Side-chain swaps in a minibinder against a probable DNA relaxase

The target was a probable DNA relaxase, possibly a single domain of it.

Target sequence: MDKPEVVVRIVSNAYDADQVESDLLRISKNGAVELEDESGQFSFTEDMVRDLARDWSRFQGLQRKNSRYTTNIVLSMPAGTDPQALKRASQAFAKRQFGQNYQYAMALHTDTDNPHVQLTVRNLGNDGRRLHVAKGDPQKWREVFADELERCGVEAKATLKATRRRKDG

Starting binder sequence: MSRKDFSEEQLEQIKEFRKLKEALLDYALERVGMDPFNPEFQAFRKALRQAYVILTEYLDEERKREQ

In silico complex, binder last:
Amino acid sequence: MDKPEVVVRIVSNAYDADQVESDLLRISKNGAVELEDESGQFSFTEDMVRDLARDWSRFQGLQRKNSRYTTNIVLSMPAGTDPQALKRASQAFAKRQFGQNYQYAMALHTDTDNPHVQLTVRNLGNDGRRLHVAKGDPQKWREVFADELERCGVEAKATLKATRRRKDG
Amino acid sequence: MSRKDFSEEQLEQIKEFRKLKEALLDYALERVGMDPFNPEFQAFRKALRQAYVILTEYLDEERKREQ
């Protein structure tokens, strides 16, 4: 019938080092689910994950109060989507959207019916600029993610929010 | 069967290397005066983390052989 609708959603932010660590430990299941970063390096033990969190928290205290340390994003597709294709498309999405200046890490989760990727982006850029998320960015992200899924052989669409309230049939 | 945890000695080795890594980062920032947002510093920081991960991978494989 119709192509499956992509999910790309900001689900939370971290505002201090403890939250960064808690979030990375949670999405990696304390290291049992490997985190892959923007360089293709894996963190797959609890010690590695805690070290990554410490590393990402460096220099964040030099910024304004209440600065976001990280942005947590979920990338998901319906049951039946090839999890490895989902992971590859998520890697390409993250590289395209953030990889020029921002560090990130992701974990593929397949323990539910809908496979999904938990993506955490470090808001403090390599050059000291901070990630800015404009109101239209989530829709643009959905469009980019759908494009990357199609490049990986997964049918996908990213409809506008206003059009999603209408039903086809 | 469940996997064994790192030994006390391995945990100490990991902790010691992490301290050395942090000291080298401090050296680059404070003694050499590198700008933390300079591309060379970012490359240095990533290289040190890569070394930490490689060491931890070695210790993880050594732990598994003792099962």

All structures and outcomes here were computed from predicted complexes, and none was measured.

1. The first round made the swap R49→W in the binder's second helix. The arginine formed a salt bridge with target D51, hydrogen-bonded to S43 and the backbone of M48, and lay against L52. The swap was predicted to be harmful, so the starting design remained the reference. Tryptophan rested against target D51, L52 and D55 without those polar bonds, and binder K21 lost its bridge to D51 while R18 gained one. A neutral ring probably could not replace arginine's charge and spread of hydrogen-bond donors.

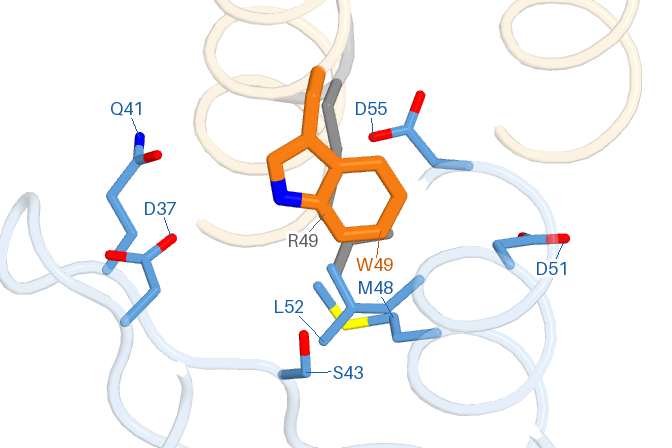
R49→W beside target S43, M48, D51, L52 and D55, with the old side chain gray, the new one orange and target residues blue. Only one of the repeated predictions is pictured each time, with dashes for its possible hydrogen bonds; a bond that most other predictions lack is treated as absent in the text.

2. Binder swaps Y27→E, Y52→N and V53→L came together. Y27 had no steady contact, Y52 lay against target M48 and D51 and hydrogen-bonded to the D47 backbone, and V53 touched Q41 and M48. The modelled interface deteriorated sharply, and the reference stood. The variant could not be placed reliably on the target, so lost packing around M48 was only one possible cause.

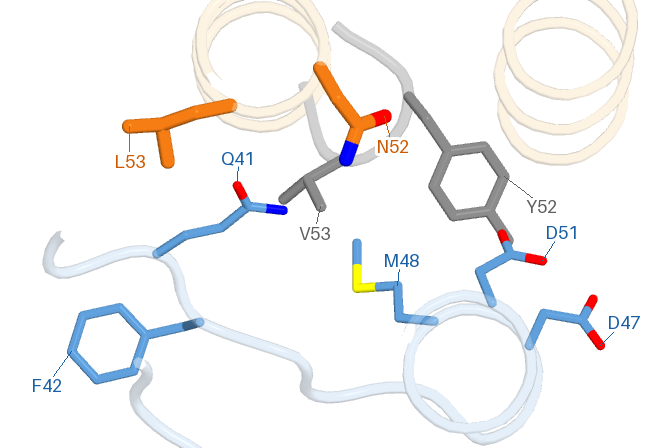
Y52→N and V53→L with target Q41, F42, D47, M48 and D51.

3. This round paired F37→L, in the loop between the binder's helices, with R49→E. F37 sat against target L124, D127 and G128, while R49 bridged to D51. A large predicted loss followed, and neither swap was kept. The binder shifted, leaving leucine touching only target G128 and glutamate against S39, near the like-charged E38. Reversing a charge in such acidic surroundings was a plausible cause, though the smaller loop residue may have contributed.

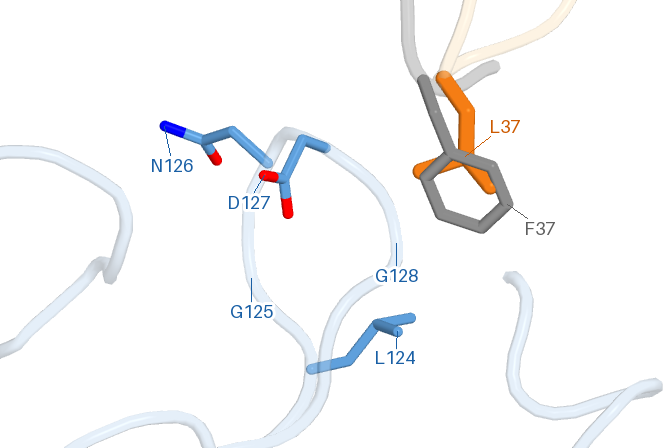
F37→L beside the target loop from L124 to G128.

4. E22→D in the binder's first helix accompanied T56→V in the second. E22 bridged to target R58 but lay near the like-charged D51, and T56 touched M48. The pair was predicted to be helpful and became the reference. Aspartate kept the R58 bridge, and valine touched target F44 as well as M48. Less repulsion or better packing might explain the gain, but neither swap was isolated, and D22 lay near D51 in later models.

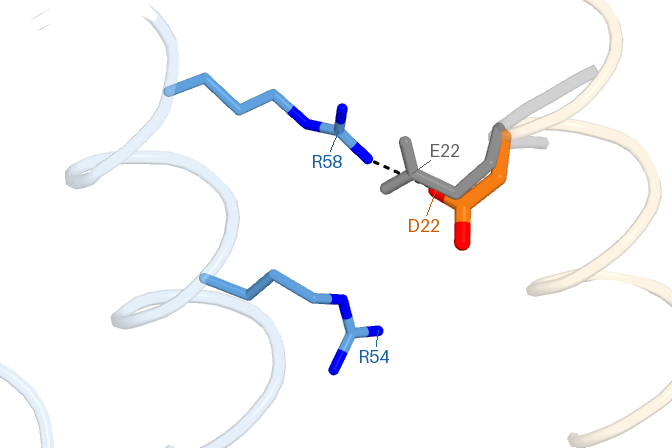
E22→D with target R54 and R58.

5. R49→W was tried on the new reference, where the binder's arginine still engaged target S43, M48, D51 and L52. The predicted effect was strongly negative, and arginine stayed. Tryptophan merely leaned on target D51 and L52, while the bridges from binder K21 to target D51 and from binder D22 to target R58 disappeared. The disturbance thus appeared to spread to the other helix.

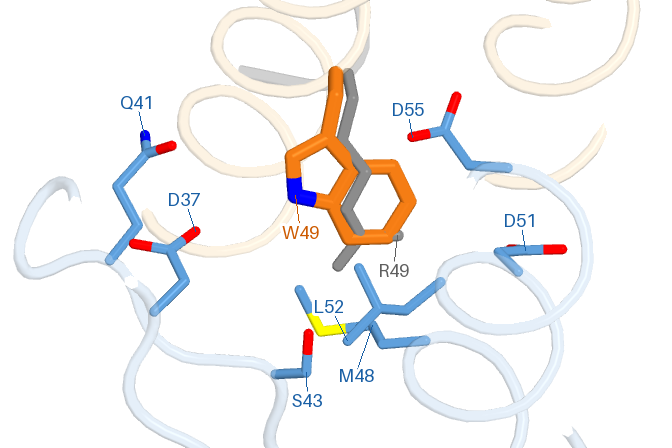
R49→W among target residues including S43, M48, D51 and L52.

6. The binder next received F37→L, K46→L and R49→Y. F37 nestled against target F59, L62, L124 and G128, K46 touched Q103 and hydrogen-bonded to N126, and R49 held its bonds around D51. The combination was predicted to be very harmful and was dropped. No dependable arrangement of the complex emerged. Removing two positive charges and a loop aromatic together may have cost too much, although their shares could not be separated.

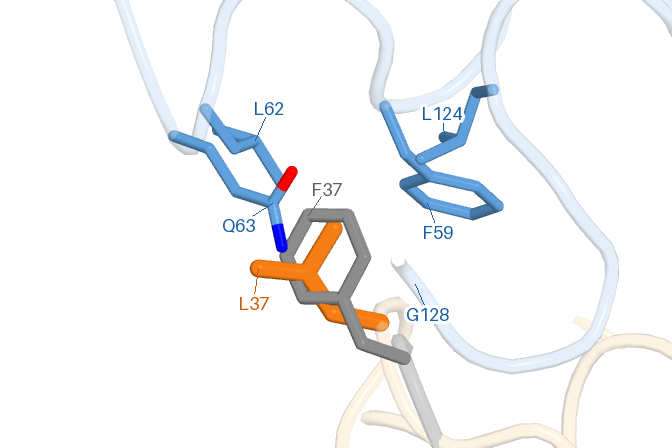
F37→L, laid onto the earlier design's pose, with target F59, L62, Q63, L124 and G128.

7. A single swap, L25→I, altered a residue of the binder's first helix that lay against target R58. The modelled interface improved, and this design became the reference. Isoleucine touched the same residue, so the contacts did not explain the gain. Its branching nearer the backbone may have fitted the aliphatic stem of R58 better.

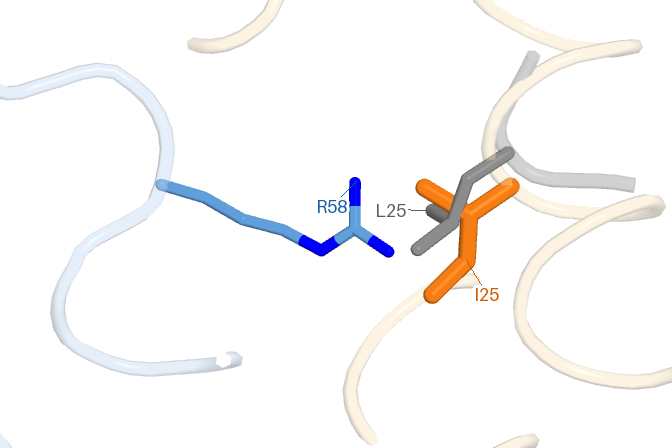
L25→I next to target R58.

8. R49→W was applied to the I25 design, whose arginine bonded to target S43 and D51 and touched L52. The result was a large predicted loss, leaving the reference unchanged. Tryptophan met target D51, L52 and D55, and binder R18 again replaced K21 in bridging to D51. Losses on three backgrounds suggested that bulk could not stand in for arginine's polar bonds.

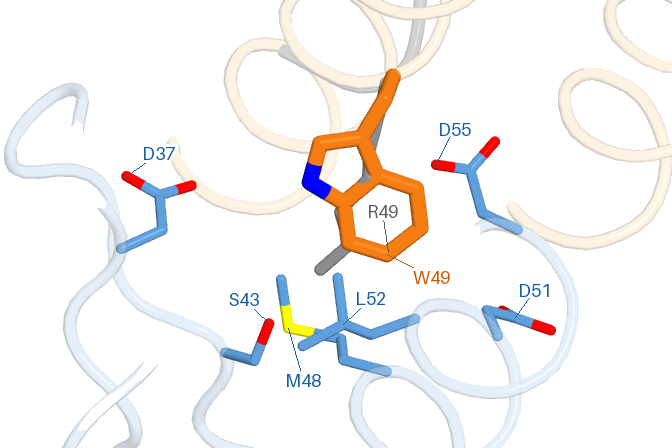
R49→W with target D37, S43, M48, D51, L52 and D55.

9. This round combined binder S2→I and K46→T. S2 had no steady target contact, whereas K46 touched target Q103 and hydrogen-bonded to N126. The predicted effect was negative, and both swaps were discarded. Neither new residue held a contact, and binder R45 lost touch with target F59. Threonine was probably too short to reach lysine's partners, though an effect of I2 could not be excluded.

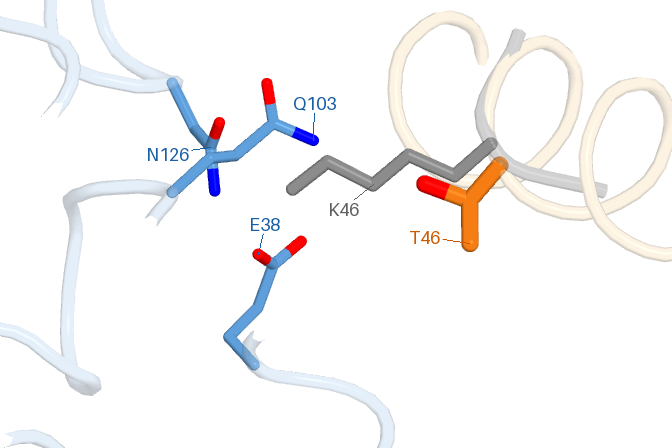
K46→T with target E38, Q103 and N126.

10. Binder K19→A was made alongside E57→R. K19 had no lasting target partner, and E57 lay against target F44. The pair was predicted to be harmless but no better, so the reference was retained. Arginine also rested on F44 and alanine touched nothing, while binder V53 lost contact with target Q41. The F44 contact seemed to tolerate either charge, perhaps because both side chains offered an aliphatic stem.

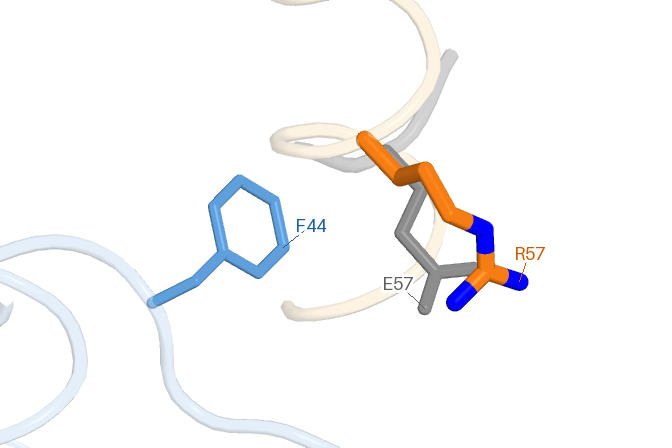
E57→R beside target F44.

11. A47→G, Q50→A and E57→R all fell in the binder's second helix. A47 had no steady contact, Q50 touched target Q41, and E57 touched F44. Together they gave a predicted gain and formed the new reference. The backbone of A50 hydrogen-bonded to target Q41, R57 stayed against F44, and binder R49 added a contact with target D55. G47 made no steady contact. Smaller side chains may have let the helix settle closer, but no single swap could be credited.

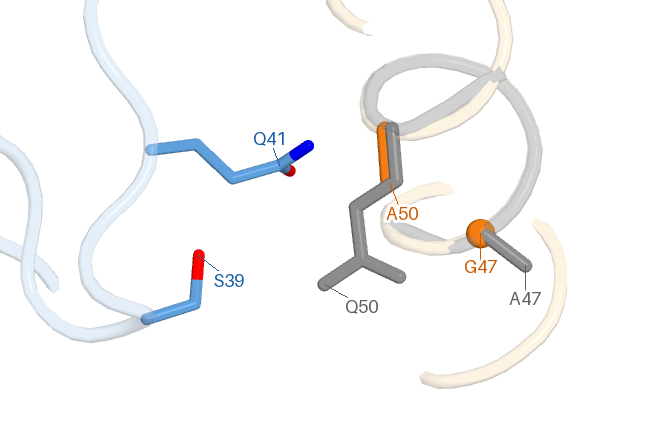
Q50→A and A47→G with target S39 and Q41.

12. The next binder swaps were R18→Y, D26→L and Y52→S. R18 touched target D51 near the like-charged R54, D26 bridged to R58, and Y52 covered M48 and D51. The modelled interface deteriorated, and the reference was kept. Y18 still touched target D51, but L26 had no steady partner and S52 only grazed D51. Losing the bridge and the aromatic cover probably outweighed any relief of repulsion from R54.

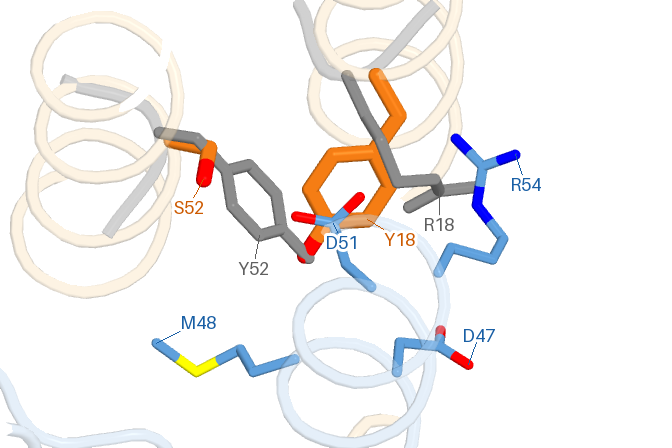
R18→Y and Y52→S with target D47, M48, D51 and R54.

13. R45→H and R49→G replaced two arginines in the binder's second helix. R45 bridged to target D55, hydrogen-bonded to Q103 and touched F59, near the like-charged R122. R49 engaged target S43, M48, D51, L52 and D55. The predicted effect was strongly negative, and both arginines stayed. Histidine touched target D55 and F59 and bonded to the D55 backbone, while glycine scarcely reached D55. Binder F37 and K46 also lost contacts, suggesting that one or both arginines helped seat the surrounding interface.

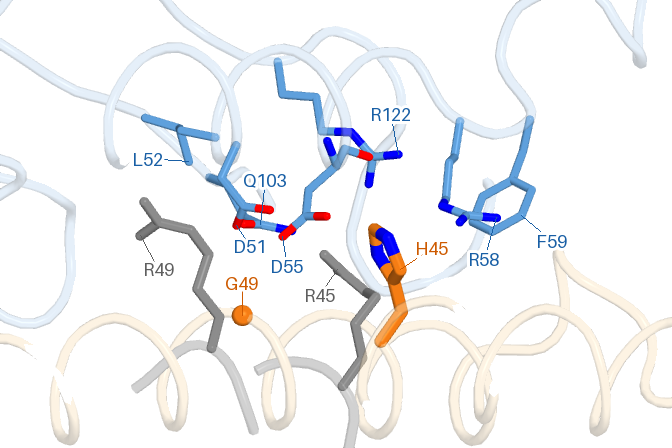
R45→H and R49→G among target residues including D51, D55, F59 and Q103.

14. Binder R18→L was paired with R45→K. R18 lay by target D51 and R54, and R45 engaged D55, F59 and Q103. This was predicted to be harmful, so the reference held. Leucine only brushed target D51 and R54. Lysine kept the D55 bridge and F59 contact but lacked the Q103 hydrogen bond, and binder K46 turned from target Q103 and N126 to E38 and S39. Charge alone may not have sufficed at position 45, although R18→L could also have been responsible.

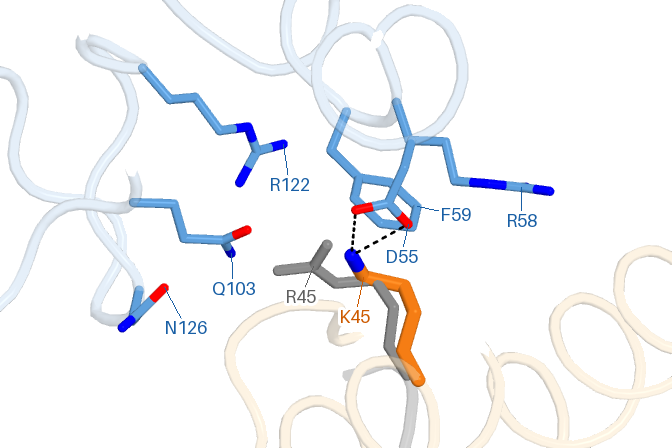
R45→K with target D55, R58, F59, Q103, R122 and N126.

15. R57→K changed a binder residue resting on target F44. The modelled interface neither improved nor deteriorated appreciably, and arginine was retained. Lysine made the same contact, consistent with a position that accepted various long side chains.

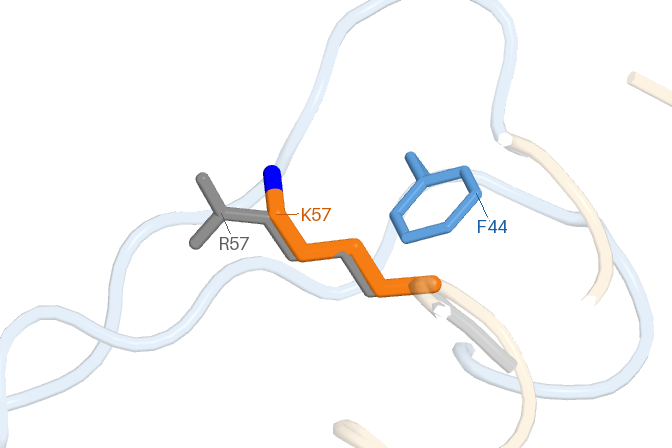
R57→K beside target F44.

16. V56→N replaced a binder valine that touched target F44 and M48. The swap was predicted to be harmless, with no clear gain, and valine stayed. Asparagine kept both contacts, suggesting that this position did not need a hydrophobic residue.

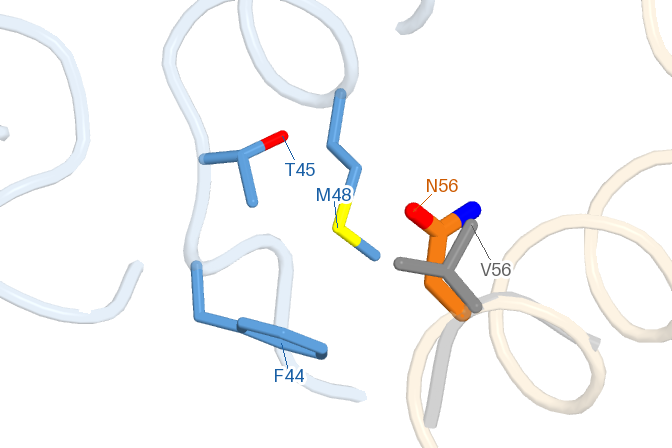
V56→N with target F44, T45 and M48.

The best design overall was the reference from round 11, carrying E22→D, L25→I, A47→G, Q50→A, T56→V and E57→R. Its interface was modelled with confidence and showed a large predicted gain over the start.

Final binder sequence: MSRKDFSEEQLEQIKEFRKLKDALIDYALERVGMDPFNPEFQAFRKGLRAAYVILVRYLDEERKREQ

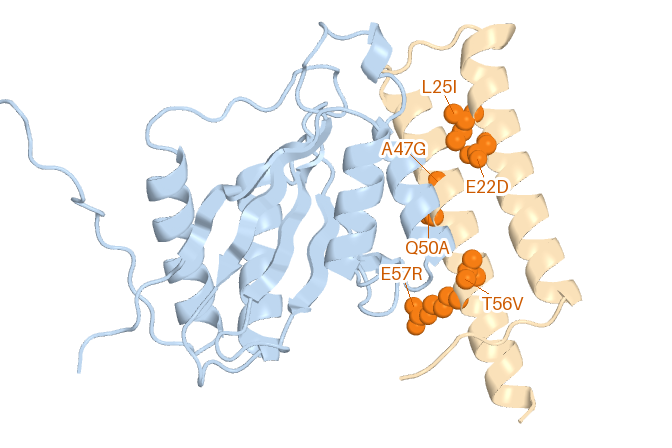
The whole final complex, with the target pale blue, the binder pale orange and side chains that differ from the start as orange spheres.

For this target, the predictions favor a binder that meets the acidic D51 and D55 with arginines able to hydrogen-bond as well. The clearest case is binder R49, supported less directly by R45 and by K46 reaching target Q103 and N126. Around target R58, they favor isoleucine at binder position 25, flanked by acids at 22 and 26. Aromatic F37 against the target's L124–G128 loop and Y52 over target M48 appear worth keeping, and small residues at binder positions 47 and 50 appear suitable, though all were changed only in combinations. Binder positions 56 and 57, beside target F44, seem permissive. The predictions argue most firmly against tryptophan at position 49, and more broadly against combinations that remove the second helix's positive charges at 45, 46 or 49 or shrink those two aromatics.